# Minibinder variants against a sigma-70 factor

A tryptophan side chain marks the binding site on the DNA-directed RNA polymerase sigma-70 factor, where two helices of a 71-residue minibinder close around it. Hydrophobic residues extend the site, and arginines line its edges.

Target sequence: MPQYETFAGSPETPDFATYAGAAWSRLLRTALLLTGDFHEAEDLVQATLAKVYARWERIPFDEVDFYVRRSLVNNNLSRIRRRRVTHLLMPFLPERMHQPDNDHAESVERRAAITEGLATLSARQRTVLVLRYWEDLAETDIAELLHCSLGTVKTHARRGLAALRSHPAFAAFDRSHPVSGARR

Starting binder: MTIKEMLELLKNGGGEGDFFYVALWLILFAEFEDKMSEEDRKLFRRLRRIVKRFKYDSDEEFKKIVREVRE

Structure prediction before any mutation:
Amino acid sequence: MPQYETFAGSPETPDFATYAGAAWSRLLRTALLLTGDFHEAEDLVQATLAKVYARWERIPFDEVDFYVRRSLVNNNLSRIRRRRVTHLLMPFLPERMHQPDNDHAESVERRAAITEGLATLSARQRTVLVLRYWEDLAETDIAELLHCSLGTVKTHARRGLAALRSHPAFAAFDRSHPVSGARR
Amino acid sequence: MTIKEMLELLKNGGGEGDFFYVALWLILFAEFEDKMSEEDRKLFRRLRRIVKRFKYDSDEEFKKIVREVRE
Repeated sequence: MPQYETFAGSPETPDFATYAGAAWSRLLRTALLLTGDFHEAEDLVQATLAKVYARWERIPFDEVDFYVRRSLVNNNLSRIRRRRVTHLLMPFLPERMHQPDNDHAESVERRAAITEGLATLSARQRTVLVLRYWEDLAETDIAELLHCSLGTVKTHARRGLAALRSHPAFAAFDRSHPVSGARR
Repeated sequence: MTIKEMLELLKNGGGEGDFFYVALWLILFAEFEDKMSEEDRKLFRRLRRIVKRFKYDSDEEFKKIVREVRE
């Protein structure tokens, strides 16, 4: 770090609305994978950004992205246990929303198949897969974030992959296994 | 779905749903990276880099990624 700590909300940093607008699409993509449901993903992002907004000026700016990721994951896991409380939160958020819209009907249907496949996983299995393979976190960092052992992270990943492979949306995986083809 | 078919899907479709779909297939293939042919492994790594950019990019960067995949 070549510089002194600068807090979010400082004149040199983007304001919250600018940050939230820039991060919205990225957070929604991660949230879709974490929740397995588009409406829940939107609610999760909004709740997370409301929490970030409440603390905006107290977060070192170079730590905002880490704080947001941790908040997103923790809100998702708490949301499953306390869903009614989450749905009652109606914070004011920036209105900047990206509709995923490049969009042919087939792309929309593929997104639906994704959410169906992910919905078969437990919340912890889904979270471990997303953090490891989508957010590219090391398994040790995942273990710290989730407050569990490295072995538990590995078990969640293994079981999550097995469950995902068993889902009808991915039933062809065993028949199209790339390793079998790679050895020809 | 093969690794080569994943690239073609992104080239032909290019919608966000296509990228999420490929992302899940790449997750399923991750345990087998060390057993892929060199050709398939190079393509797998290329696809993983593309998907990483997708998860971090704004709408403008997404359009750029789509153009680059089609090259």

All structures and effects on binding described here are computed estimates, plausible but not measured.

In the starting model, binder helix 2 lies along target Ile114, Tyr133, Phe170 and Phe173, and joins helix 3 in contacting target Trp134 and Arg29. Each design mutates the running best, initially the starting binder, and a mutation is carried forward only if it improves predicted binding.

## F54W

Binder Phe54, in helix 3, rests against target Arg29 and Trp134, and its backbone hydrogen-bonds to Arg29. F54W makes predicted binding essentially no different. Tryptophan keeps all these contacts, which suggests that the position has room for a larger ring but gains nothing from it.

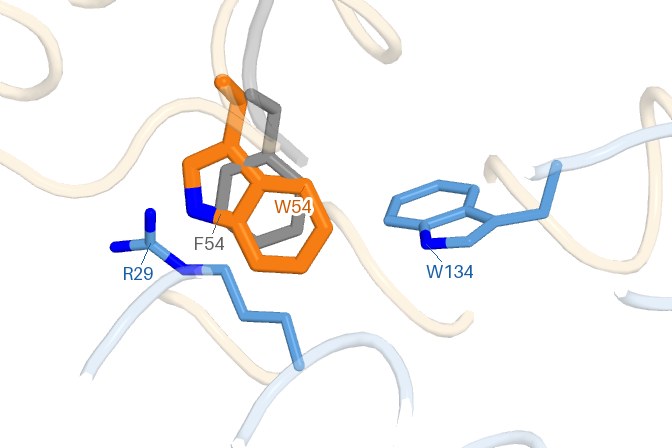
F54W beside target Arg29 and Trp134, with the old side chain in gray, the new one in orange and target residues in blue. Throughout, dashed lines are the polar contacts of just the one model drawn; the text follows the consensus of the predictions, so the two can differ.

## W25F

Binder Trp25, in helix 2, meets the rings of target Phe170 and Phe173. If the binder is mutated by W25F, it is expected to bind less strongly. The model no longer places the binder reliably, so the new contacts are unknown. Phenylalanine may cover too little of this aromatic patch.

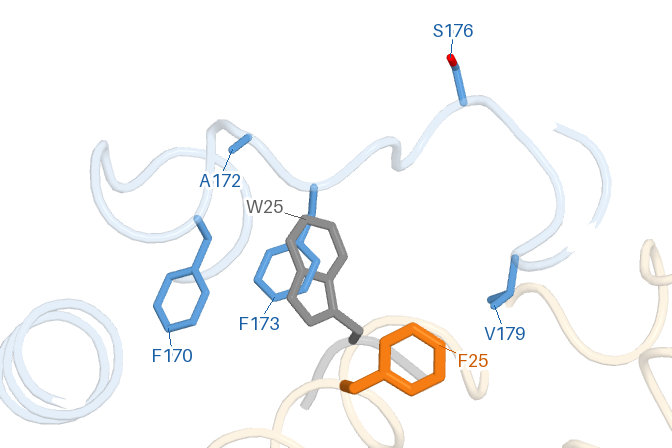
W25F with target Phe170, Ala172 and Phe173.

## Y56Q

Binder Tyr56, in helix 3, leans on target Arg26. If Y56Q is applied, the running best is predicted to be roughly matched. Glutamine still reaches Arg26, so the ring appears dispensable. The binder shifts, its Leu24 leaves target Leu118, and its Lys55 takes over from Lys52 in a salt bridge with target Asp136.

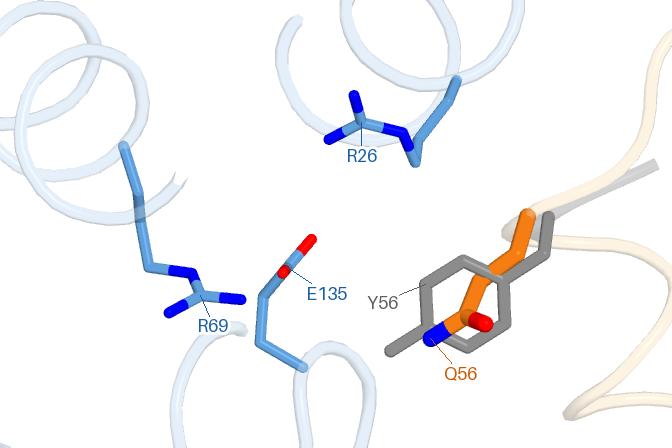
Y56Q with target Arg26, Arg69 and Glu135.

## K55Y

Binder Lys55, in helix 3, lies against target Trp134 and hydrogen-bonds to that residue's backbone. Carrying K55Y, the design is predicted to be a weaker binder than the running best. No dependable binding arrangement emerges. A rigid, bulky ring may fit poorly where the flexible lysine lies.

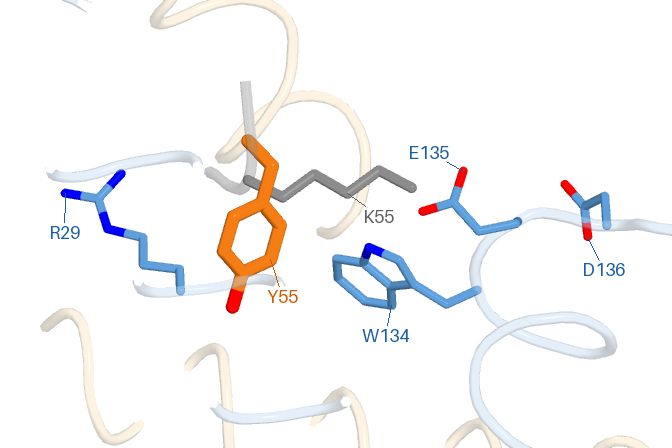
K55Y with target Arg29, Trp134, Glu135 and Asp136.

## K55N

Asparagine replaces the same binder lysine, the one in contact with target Trp134. Here K55N keeps predicted binding about steady. Asn55 gives up Trp134 and only grazes target Arg29, while binder Ala23 gains contact with target Leu33. The lysine's contacts therefore seem expendable, pointing to bulk as the likelier problem with tyrosine.

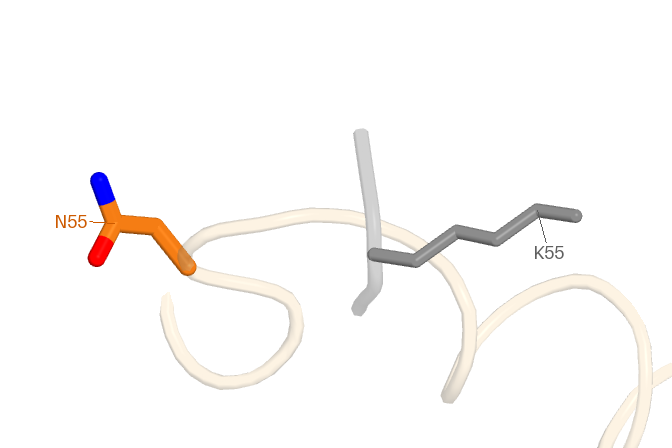
K55N, with the old binder overlaid on the new pose and no target residue near enough to draw.

## D40W

Binder Asp40, in helix 3, has no consistent contact with the target. D40W makes predicted binding weaker and leaves the binder's position uncertain. The contacts do not explain this, although a large nonpolar ring in place of a small charged group could disturb the binder's own structure.

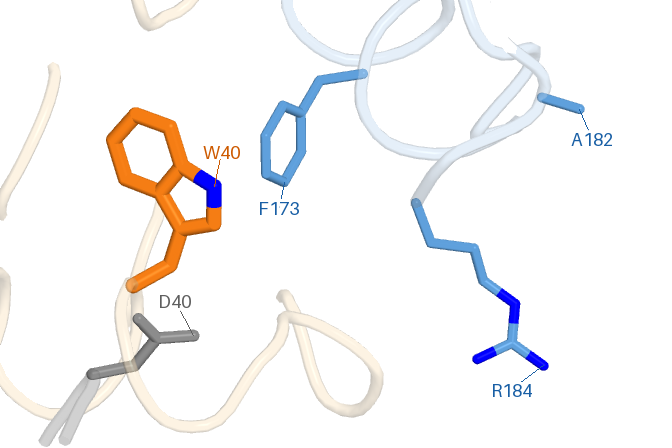
D40W with target Phe173, Ala182 and Arg184.

## M1H

Binder Met1, at the N-terminus, hydrogen-bonds through its backbone to target Ser176. If the binder is mutated by M1H, it is expected to bind about as strongly. His1 finds no lasting partner, and the binder shifts. Its Tyr21 reaches target Phe173 and its Leu28 backbone bonds to target Arg165, while its Leu24, Trp25 and Phe32 lose target Leu118, Phe170 and Phe173, respectively. These gains and losses may cancel.

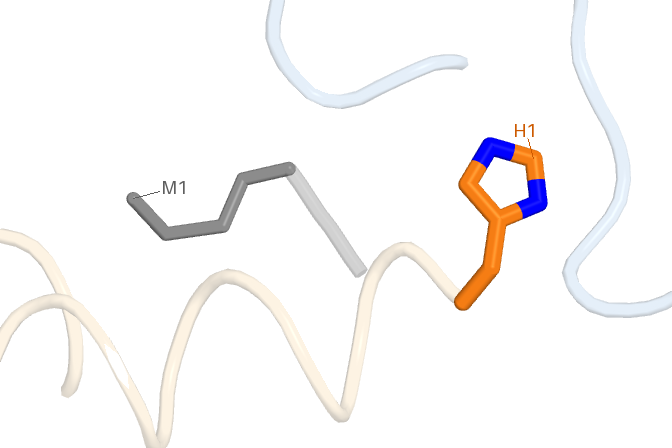
M1H, with the old binder overlaid on the new pose and no target residue within drawing range.

## I27Y

Binder Ile27, in helix 2, sits against target Tyr133. If I27Y is applied, the running best is predicted to remain the better binder by far. The mutant cannot be placed on the target with confidence. The space beside Tyr133 probably suits a compact aliphatic group and cannot take a long ring with a polar tip.

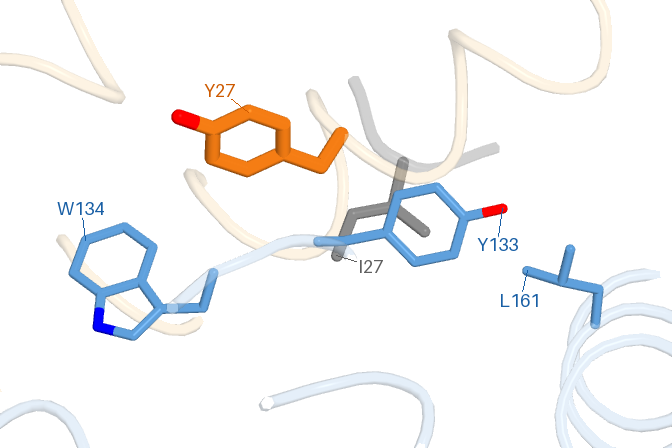
I27Y with target Tyr133, Trp134 and Leu161.

## M1N

Asparagine replaces binder Met1, whose backbone bonds to target Ser176. Carrying M1N, the design is predicted to bind much like the running best. Asn1 makes no stable contact. In the shifted complex, binder Leu28 hydrogen-bonds to target Arg165 and binder Lys55 pairs with target Asp136, while binder Leu24 leaves target Leu118. Both substitutions of Met1 suggest that the terminus contributes little.

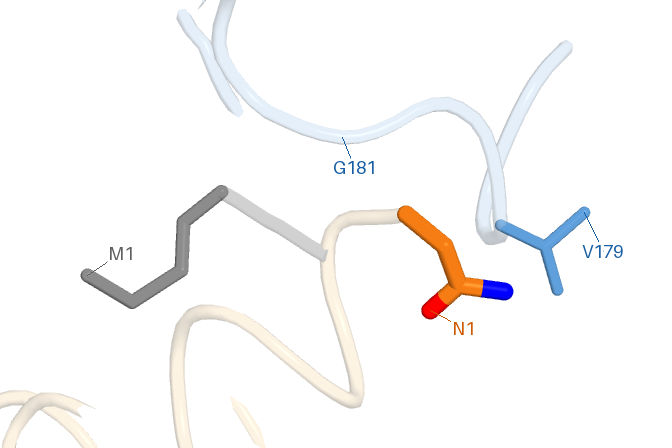
M1N near target Val179 and Gly181, with the old binder overlaid on the new pose.

## W25L

Leucine replaces binder Trp25, which spans target Phe170 and Phe173. Here W25L lowers predicted binding, and the complex is poorly defined. Since smaller aromatic and aliphatic residues both fall short, the broad surface of tryptophan is probably what suits this patch.

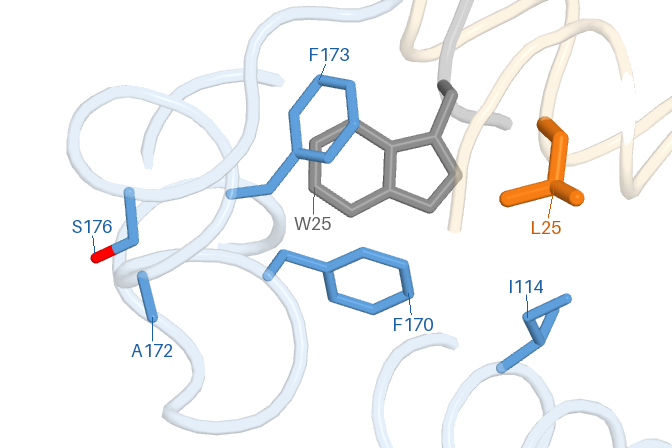
W25L with target Ile114, Phe170 and Phe173.

## K35L

Binder Lys35, in the loop after helix 2, only brushes target Val179. K35L makes computed binding weaker, with no reliable placement of the binder. So slight a contact does not account for the result; the loop may simply favor a polar residue here.

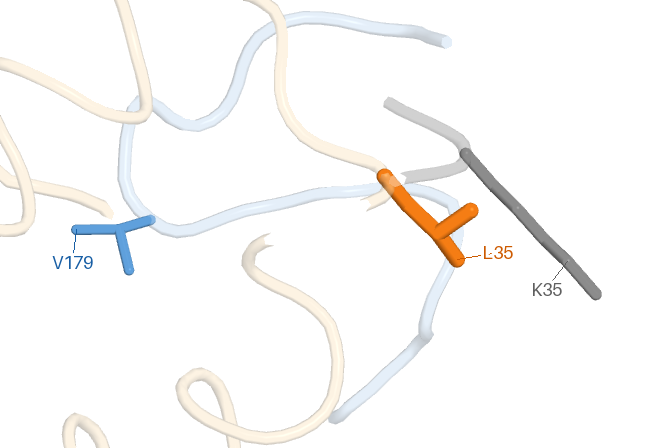
K35L with target Val179.

## G17A

Binder Gly17, near the start of helix 2, forms a backbone hydrogen bond with target Ser107. If the binder is mutated by G17A, it is expected to bind far more strongly, and this design becomes the running best.

Ala17 trades the Ser107 bond for packing against target Arg110, and the binder settles into a new position. Binder Tyr21 now reaches target Ala113, binder Leu24 meets target Leu164, and binder Lys55 forms a salt bridge with target Glu135. Alanine favors a helix much more than glycine does, so the added methyl group may both steady helix 2 and supply a small nonpolar contact.

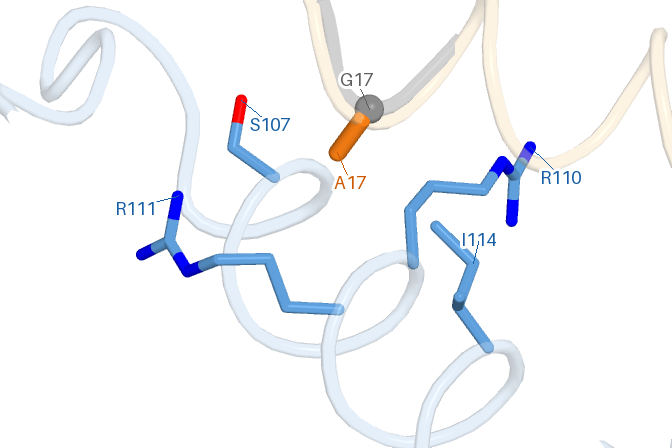
G17A with target Ser107, Arg110, Arg111 and Ile114.

## F29Y

In the G17A design, binder Phe29 of helix 2 touches target Phe173 and His177. If F29Y is applied, the running best is predicted to be outperformed, so G17A+F29Y is carried forward.

Tyr29 keeps both partners. Nearby, binder Glu31 exchanges a salt bridge with target Arg165 for a hydrogen bond to target Tyr133. The new hydroxyl has no evident hydrogen-bond partner on the target, so the benefit may be indirect.

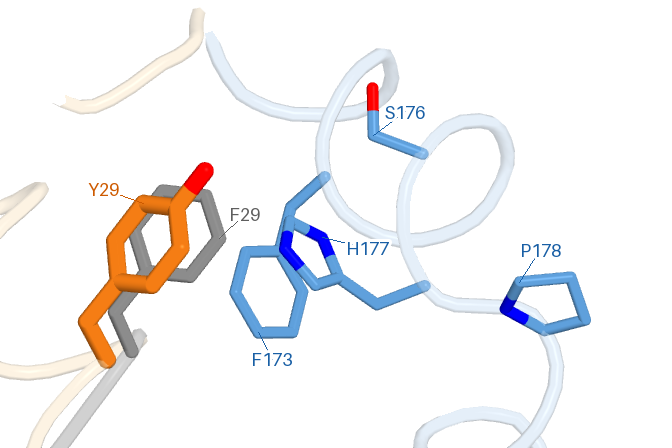
F29Y with target Phe173, Ser176, His177 and Pro178.

## D57A

Binder Asp57, in the loop after helix 3, hydrogen-bonds through its backbone to target Arg29. Carrying D57A, the design is predicted to be a stronger binder than the running best, which now becomes G17A+F29Y+D57A.

Ala57 retains the bond, which needs no acidic side chain. Target Arg29 loses a salt bridge with binder Asp59 but gains a bond to the backbone of binder Lys55. Farther away, binder Tyr29 and Phe32 pick up target Pro178 and Arg175, respectively. Removing the carboxylate may let the arginine sit more snugly among the backbone carbonyls.

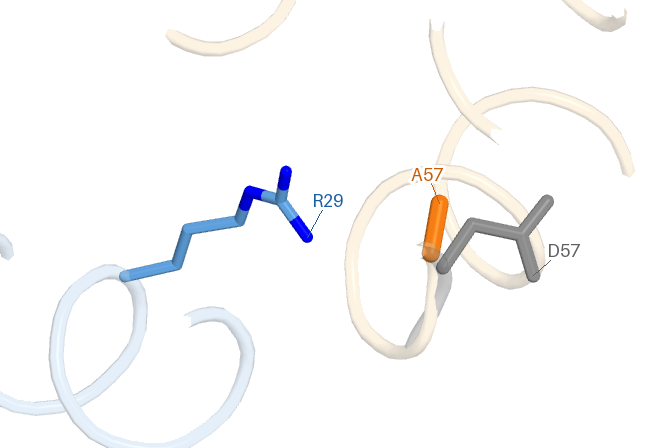
D57A with target Arg29.

## F54Y

Binder Phe54 still contacts target Arg29 and Trp134, with its backbone bonded to Arg29. Here F54Y lowers predicted binding and is not kept. Tyr54 preserves those contacts and adds a hydrogen bond to Arg29, but binder Phe32 loses target Arg175. Tryptophan is tolerated here in the starting binder, so size alone is an unlikely cause. Partly burying the hydroxyl may cost more than the new bond returns.

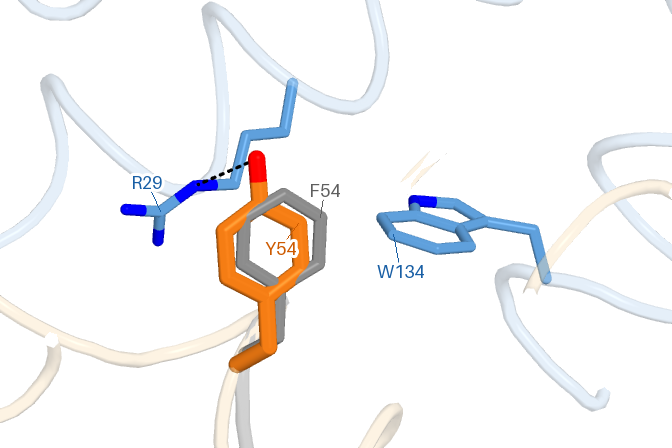
F54Y with target Arg29 and Trp134.

## G17A+F29Y+D57A

The best design in the series carries G17A+F29Y+D57A. It is predicted to bind far more strongly than the starting binder, and its interface is modelled with confidence.

Final binder: MTIKEMLELLKNGGGEADFFYVALWLILYAEFEDKMSEEDRKLFRRLRRIVKRFKYASDEEFKKIVREVRE

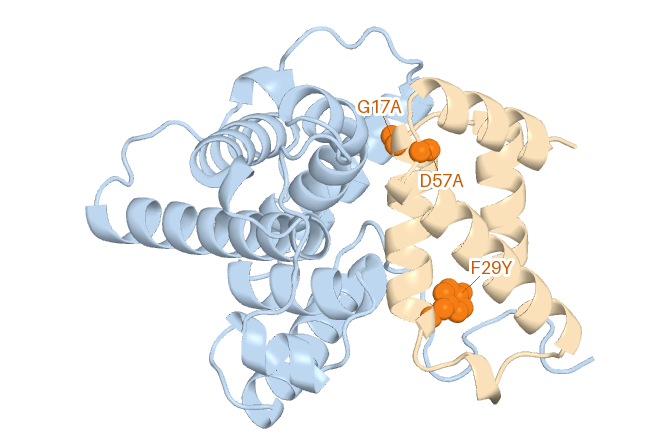
The final complex, with the target in pale blue, the binder in pale orange and the side chains of G17A+F29Y+D57A as orange spheres.

The predictions favor a binder whose helix 2 carries a hydrophobic face. Its Phe20, Tyr21, Leu24 and Leu28, none mutated here, cover the target surface around Leu33, Ile114 and Phe170. Among the residues tried, this helix does best with alanine at 17 against target Arg110, tryptophan at 25 and tyrosine at 29 against target Phe173, and isoleucine at 27 against target Tyr133.

Binder positions 54 to 57 hold target Trp134 and offer backbone carbonyls to target Arg29. Here the predictions favor an aromatic ring without a hydroxyl at 54, lysine or asparagine at 55, and alanine over aspartate at 57. They tolerate polar replacements at binder positions 1 and 56. They disfavor glycine at 17, smaller side chains at 25, tyrosine at 27, 54 or 55, and hydrophobic replacements for the peripheral charges at 35 and 40.